Interviewer: The target is a CENP-V/GFA domain-containing protein: MSDFQTETTPTARKQHKCCECYGVIGPGQKYQLITGSWDGDMDTFKTCIPCVEARTWATAQPEWGGDGEHLYYFGRLDVDLADLAPEIRSQDGRRFHAYRLQALMSRRRNAGRASRAAA

The starting minibinder is: PRRGRRAGGPATPEEARLAAERRRYGHIRVTEDDLATVADQLRRGDVNEDIAWFAAIFRRRLLAYMRRHQ

Computed backbone of the complex, before any changes:
């Protein structure tokens, strides 16, 4: 079977963890579900809507570079944003948007960590 | 590489909150050019949501920069 992926946007029935920020996807919240096959292995990735929006924005920037094979890899968004921001000129407001997206991911990660520790 | 602890006495509640927020965003690599850009936009009154957020979060570094270049 060749590589493939499918995408849906379900509503969570239970708590899930975002693969990008590690924040909480709670019951009743929509999220991106991607299921696919890479190198013969089936994998599933769940991404909160804010991280989907951030990845969509980041991959649309002229300074964004993939590895020549894939546009992005799941689980790397925070590193990828950190690598993207310095490539955008400091006089360009898009650079500060990248900083803010990193910060929002960090806030969700910390909130998720606190939530799971309390459970 | 480990960052050193800052020397000093007890912070005010506001200073403590800002320091904690700064530690949470230590992965954001702020440059001198970033600080110059924000200082210029604040001077001109050309402040959008991202600039306002940056100025609030990195206030201490921004003020130190502005003092050095006044």
């Amino acid at each position: 079977m060749s590589d493939f992926q499918t995408e849906t946007t379900p509503t969570a029935r239970k708590q899930h963890k975002c693969c990008e920020c590690y924040g909480v996807i709670g019951p009743g919240q929509k999220y991106q579900l991607i299921t696919g096959s890479w190198d013969g292995d089936m994998d599933t990735f769940k991404t909160c809507i804010p991280c989907v929006e951030a990845r969509t924005w980041a991959t649309a920037q002229p300074e964004w570079g993939g590895d020549g094979e894939h546009l992005y890899y799941f689980g790397r968004l925070d590193v990828d944003l950190a690598d993207l921001a310095p490539e955008i000129r400091s006089q360009d407001g898009r650079r500060f948007h990248a900083y803010r997206l990193q910060a929002l991911m960090s806030r969700r990660r910390n909130a998720g960590r606190a939530s799971r520790a309390a459970a | 590489p480990r960052r050193g602890r800052r020397a000093g006495g007890p912070a005010t509640p506001e200073e403590a909150r800002l320091a904690a927020e700064r530690r949470r965003y230590g992965h954001i690599r702020v440059t001198e050019d970033d600080l110059a850009t924000v200082a210029d936009q604040l001077r001109r009154g050309d402040v959008n949501e991202d600039i306002a957020w940056f100025a609030a979060i990195f206030r201490r570094r921004l003020l130190a920069y502005m003092r050095r270049h006044q």

All structures and effects on binding here are computed, not measured.

Binder Asp50 lies against target Phe96, hydrogen-bonds to His97 and forms a salt bridge with Arg100. Would Asp50 to Phe make binding worse or better?

Designer: Worse, by prediction. No reliable pose emerges, but a phenyl ring cannot supply either polar bond, which may explain the loss.

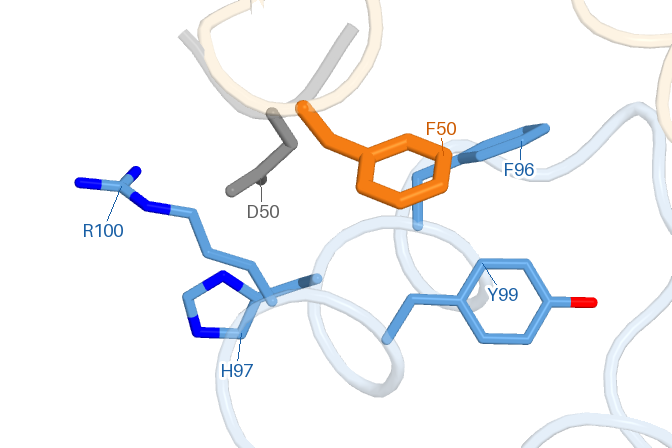
Asp50 to Phe is overlaid on the earlier pose, with the old side chain gray, the new one orange, and target Phe96, His97, Tyr99 and Arg100 blue. Dashes in these pictures mark polar contacts in a single prediction; the discussion ignores those that don't recur across predictions.

Interviewer: Binder Ile28, in a loop, rests on target Tyr99 and Gln102. Is Ile28 to Thr likely to hurt?

Designer: No, predicted binding stays about the same, so isoleucine remains. Threonine keeps only the Tyr99 contact, suggesting that touching Gln102 from here adds little.

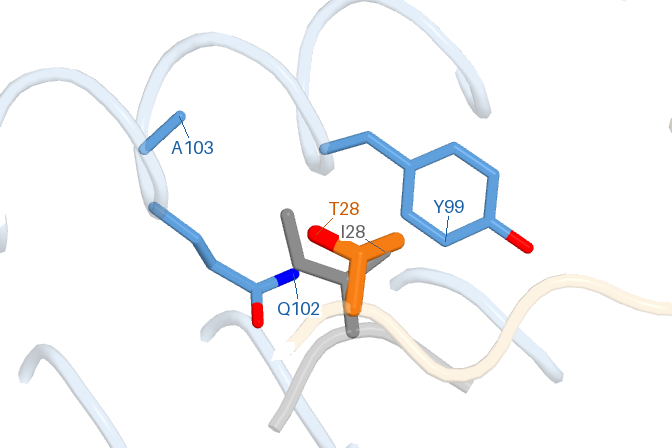
Ile28 to Thr is shown with target Tyr99, Gln102 and Ala103.

Interviewer: In the binder's second helix, Asp34 pairs with target Arg95, touches Phe96 and hydrogen-bonds to Tyr99. Does Asp34 to Gln leave binding unchanged?

Designer: No, computed binding goes down, and the pose is uncertain. Glutamine is polar but neutral, so the missing salt bridge is a likely cause.

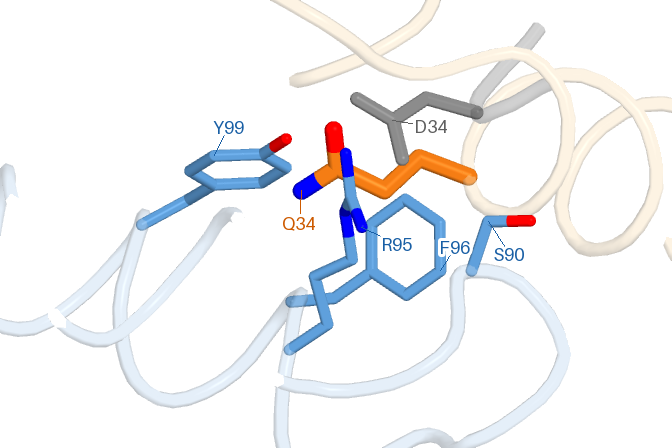
Asp34 to Gln is overlaid on the earlier pose beside target Arg95, Phe96 and Tyr99.

Interviewer: Suppose I order Asp50 to Leu, replacing the partner of target His97 and Arg100. Does it bind better or worse than the starting design?

Designer: Worse; predicted binding drops, with no dependable pose. Leucine is closer to aspartate in size than phenylalanine is, which points to lost polar bonds more than bulk.

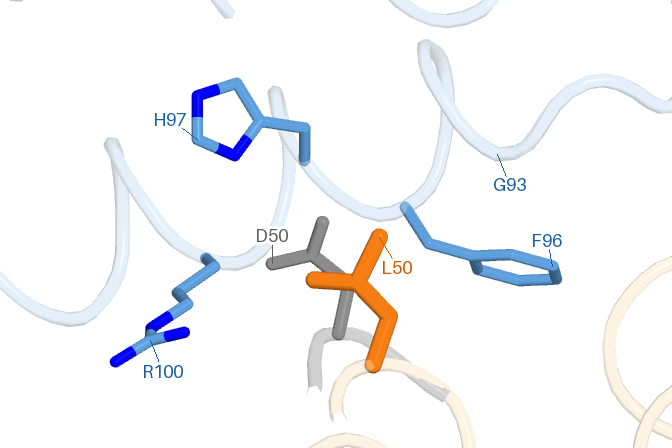
Asp50 to Leu is shown with target Phe96, His97 and Arg100.

Interviewer: Arg24, in the binder's first helix, has no steady target contact. Would Arg24 to Tyr weaken or strengthen binding?

Designer: Neither, by prediction, so it is not kept. The tyrosine residue makes a backbone hydrogen bond with target Ser106 and touches Asn110, apparently for little net benefit.

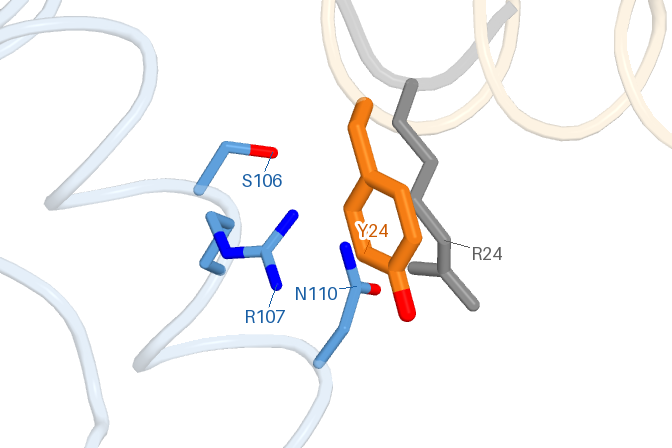
Arg24 to Tyr is shown with target Ser106, Arg107 and Asn110.

Interviewer: Binder loop residue Arg29 hydrogen-bonds through its backbone to target Tyr99. Is Arg29 to Lys likely to harm the interaction?

Designer: Yes, it is predicted to, and the placement becomes unreliable. Lysine retains both backbone and charge, so the contacts don't explain this.

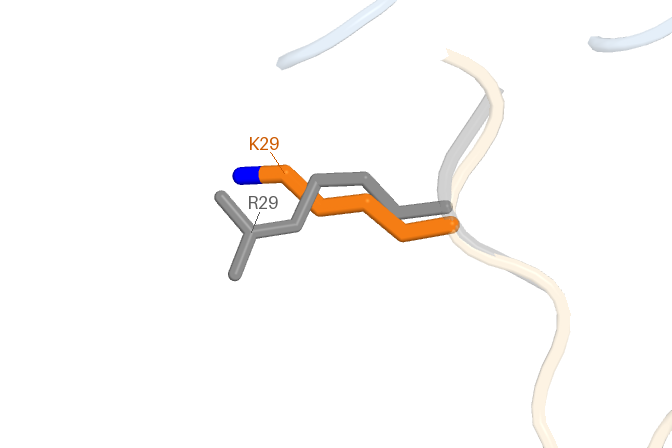
Arg29 to Lys is shown with no target residue close enough to draw.

Interviewer: Ala20, in the binder's first helix, makes no lasting target contact. Does Ala20 to Glu leave binding as it is?

Designer: No, predicted binding goes up, making this the best design so far. Glu20 has no steady partner either, but binder Arg6 gains a backbone-to-backbone hydrogen bond with target Leu71, so the effect may be indirect.

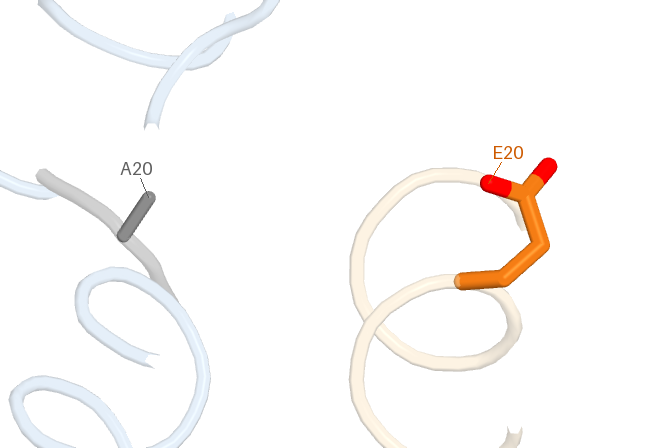
Ala20 to Glu is shown with the old binder overlaid on the new pose and no target residue nearby.

Interviewer: With Glu20 carried forward, consider Asp34 to Gly, removing the side chain that meets target Arg95, Phe96 and Tyr99. Better or worse?

Designer: Far worse in the prediction, with no trustworthy pose. Glycine probably sacrifices packing as well as charge, and its flexibility may loosen the helix.

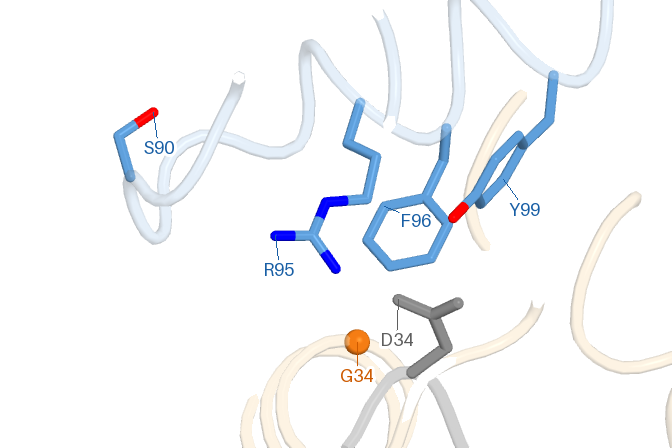
Asp34 to Gly is shown with target Arg95, Phe96 and Tyr99.

Interviewer: Arg3, in the binder's opening loop, has no stable contact. Would Arg3 to Met make binding worse or better?

Designer: Worse, as modelled. Methionine finds no steady partner either. A positive charge is lost, but the contacts offer no explanation.

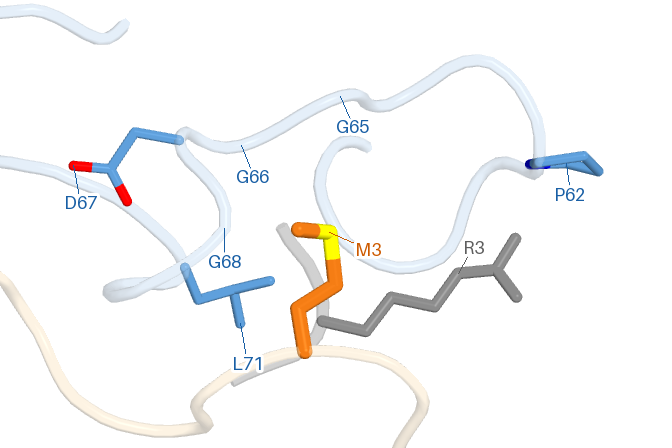
Arg3 to Met is shown with target Pro62, Asp67 and Leu71.

Interviewer: Binder Ile28 now touches only target Tyr99. Is Ile28 to Leu likely to hurt?

Designer: Yes, predicted binding falls, although leucine reaches both Tyr99 and Gln102, and binder Arg29 regains its backbone bond to target Tyr99. Those gains don't explain a loss. Perhaps the loop prefers branching near the backbone, which isoleucine and threonine share.

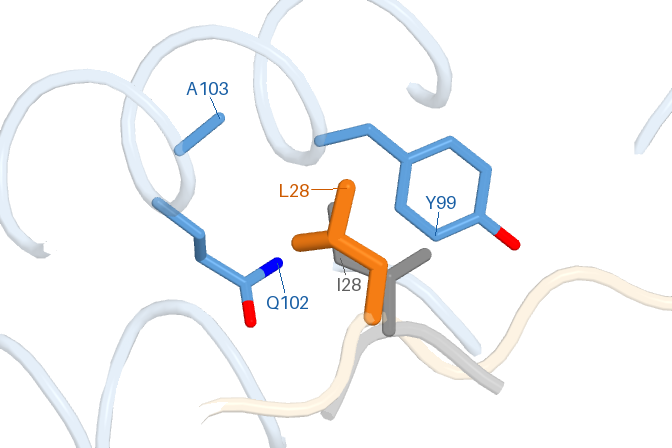
Ile28 to Leu is shown with target Tyr99, Gln102 and Ala103.

Interviewer: Does Asp50 to Lys, at the binder position facing target Phe96, His97 and Arg100, leave binding unchanged?

Designer: No, computed binding falls sharply, and no pose is convincing. Lysine would put a positive charge beside Arg100, probably turning attraction into repulsion.

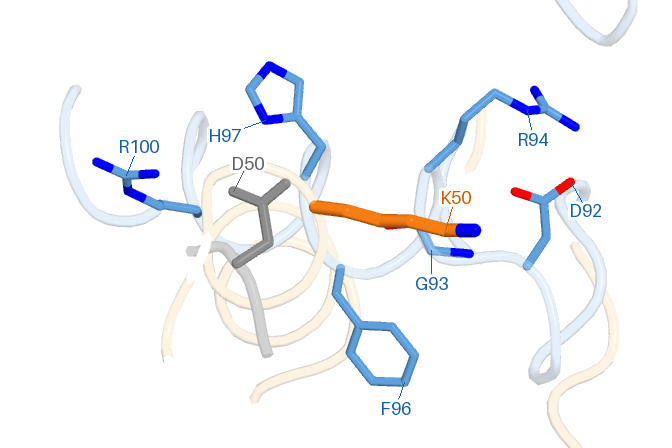
Asp50 to Lys is overlaid on the earlier pose beside target Phe96, His97 and Arg100.

Interviewer: Say I order Asp34 to Met, changing the residue bonded to target Arg95 and Tyr99. How does it compare with the best design so far?

Designer: It is expected to bind worse, and its placement is unclear. As with glutamine and glycine, the likely problem is the missing carboxylate.

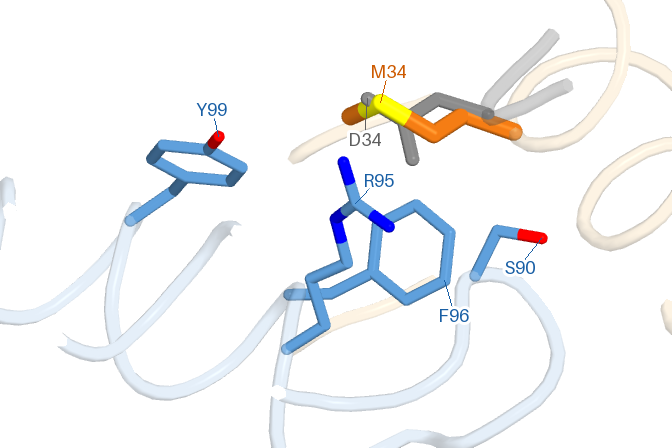
Asp34 to Met is shown with target Arg95, Phe96 and Tyr99.

Interviewer: Binder Gly4 only grazes target Glu69 and Leu71. Would Gly4 to Tyr weaken or strengthen binding?

Designer: Weaken it, by prediction. Without a reliable pose the reason is tentative, but this loop may need glycine's flexibility or lack room for a ring.

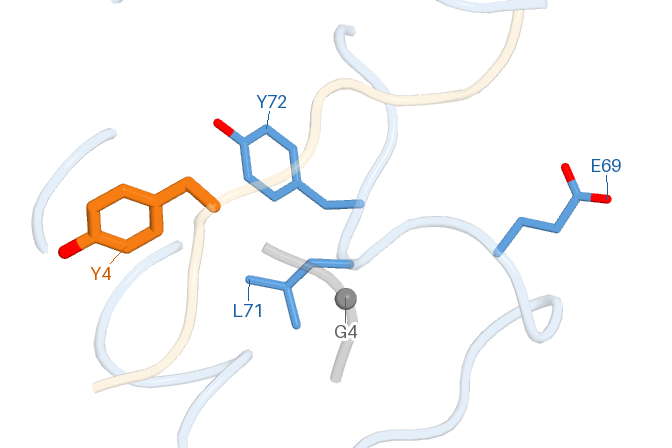
Gly4 to Tyr is overlaid on the earlier pose beside target Glu69, Leu71 and Tyr72.

Interviewer: Gln41, in the binder's second helix, brushes target Gln91. Is Gln41 to Arg likely to hurt?

Designer: No, it is predicted to help greatly, and this step gives the best design so far. Arginine lightly touches target Gln91, Asp92 and Gly93, while binder Arg23 loses contact with target Tyr22. Attraction to Asp92 is plausible, though such faint contacts don't fully explain the gain.

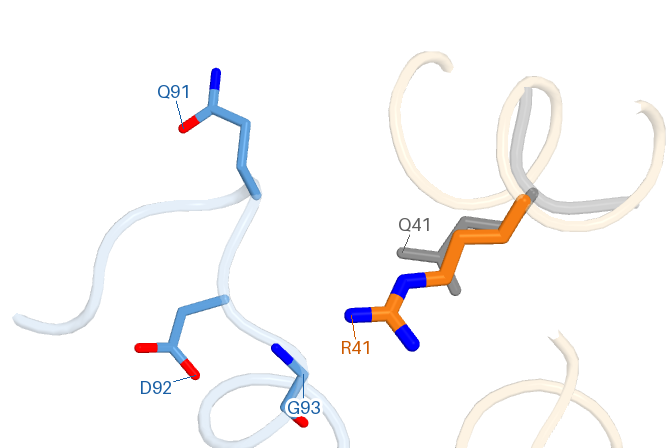
Gln41 to Arg is shown with target Gln91, Asp92 and Gly93.

Interviewer: With Arg41 kept, binder Arg5 just reaches target His70. Does Arg5 to Leu leave binding unchanged?

Designer: No, modelled binding drops steeply. Leucine lies against target Glu69, an acidic neighbour that probably suits a positive side chain better than a hydrophobic one.

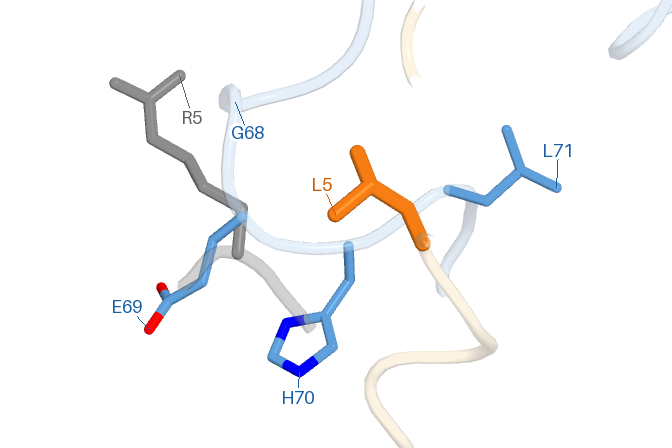
Arg5 to Leu is shown near target Glu69 and His70, with the old binder overlaid on the new pose.

Interviewer: Glu49, in the binder's third helix, forms a salt bridge with target Arg100. If I order Glu49 to Gln, should I expect better or worse?

Designer: Worse; predicted binding drops. Glutamine still touches Arg100 and hydrogen-bonds to it, suggesting that the charge itself matters. Elsewhere, binder Arg22 gains packing against target Ala82, and binder Arg23 loses packing against target Asp78.

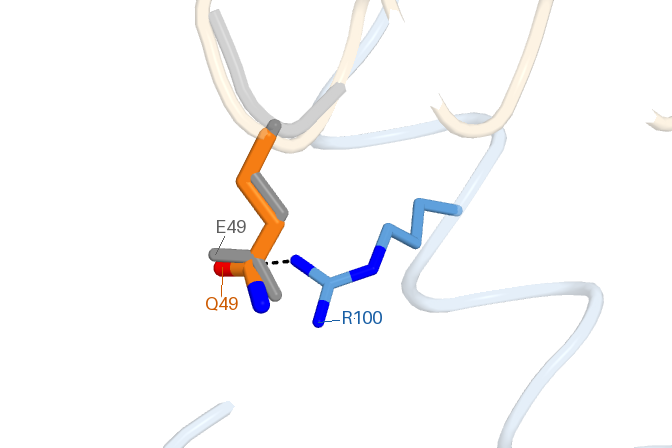
Glu49 to Gln is shown with target Arg100.

Interviewer: Binder His27 sits in a loop without a steady target contact. Would His27 to Phe make binding worse or better?

Designer: Far better, by prediction, and the replacement is kept. Phenylalanine nestles against target Asp78, Val79, Ala82 and Gln102. Its nonpolar ring probably covers this patch of helical surface more favorably than polar histidine can.

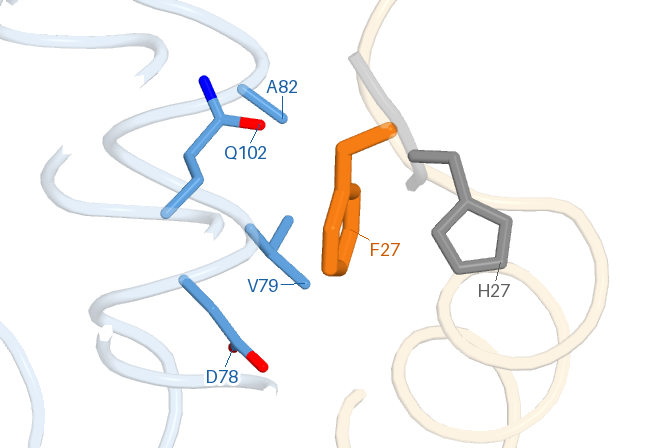
His27 to Phe is shown with target Asp78, Val79, Ala82 and Gln102.

Interviewer: Which design is best overall?

Designer: The one combining Ala20 to Glu, Gln41 to Arg and His27 to Phe. It has a confidently modelled interface and is predicted to bind far better than the start: PRRGRRAGGPATPEEARLAEERRRYGFIRVTEDDLATVADRLRRGDVNEDIAWFAAIFRRRLLAYMRRHQ

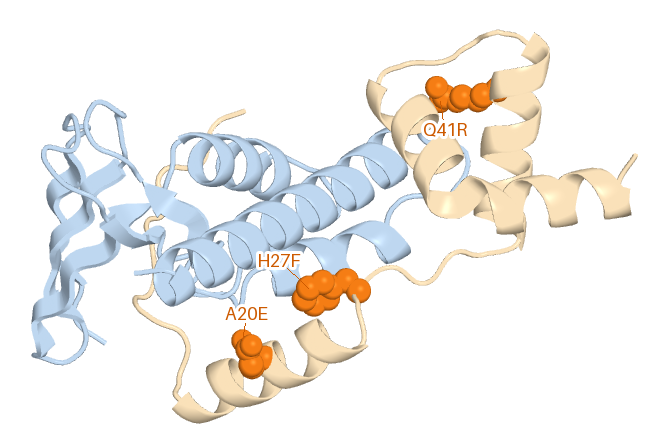
The final complex shows the target in pale blue and the binder in pale orange, with binder Glu20, Phe27 and Arg41 as orange spheres.

Interviewer: What does this target want from a binder?

Designer: The predictions favor acidic side chains around a hydrophobic centre. Binder Asp34 pairs with target Arg95, and binder Glu49 and Asp50 with target Arg100. Between them, binder Val38, Ile51, Trp53 and Phe54 together cover target Phe96 and Tyr99. The binder's opening loop adds backbone hydrogen bonds to target Leu71, Tyr72 and Phe74. No step directly tests that hydrophobic group or those bonds.

They also favor phenylalanine at binder position 27, arginine at 41 near target Asp92, and glutamate at 20, whose role is unclear. Position 28 accepts isoleucine or threonine better than leucine.

They argue against neutralizing the acids at binder positions 34, 49 and 50, and especially against glycine at 34 or a positive charge at 50. Binder Arg3, Gly4, Arg5 and Arg29 are also worth keeping: even with little side-chain contact, each is predicted to bind better than the replacement tried.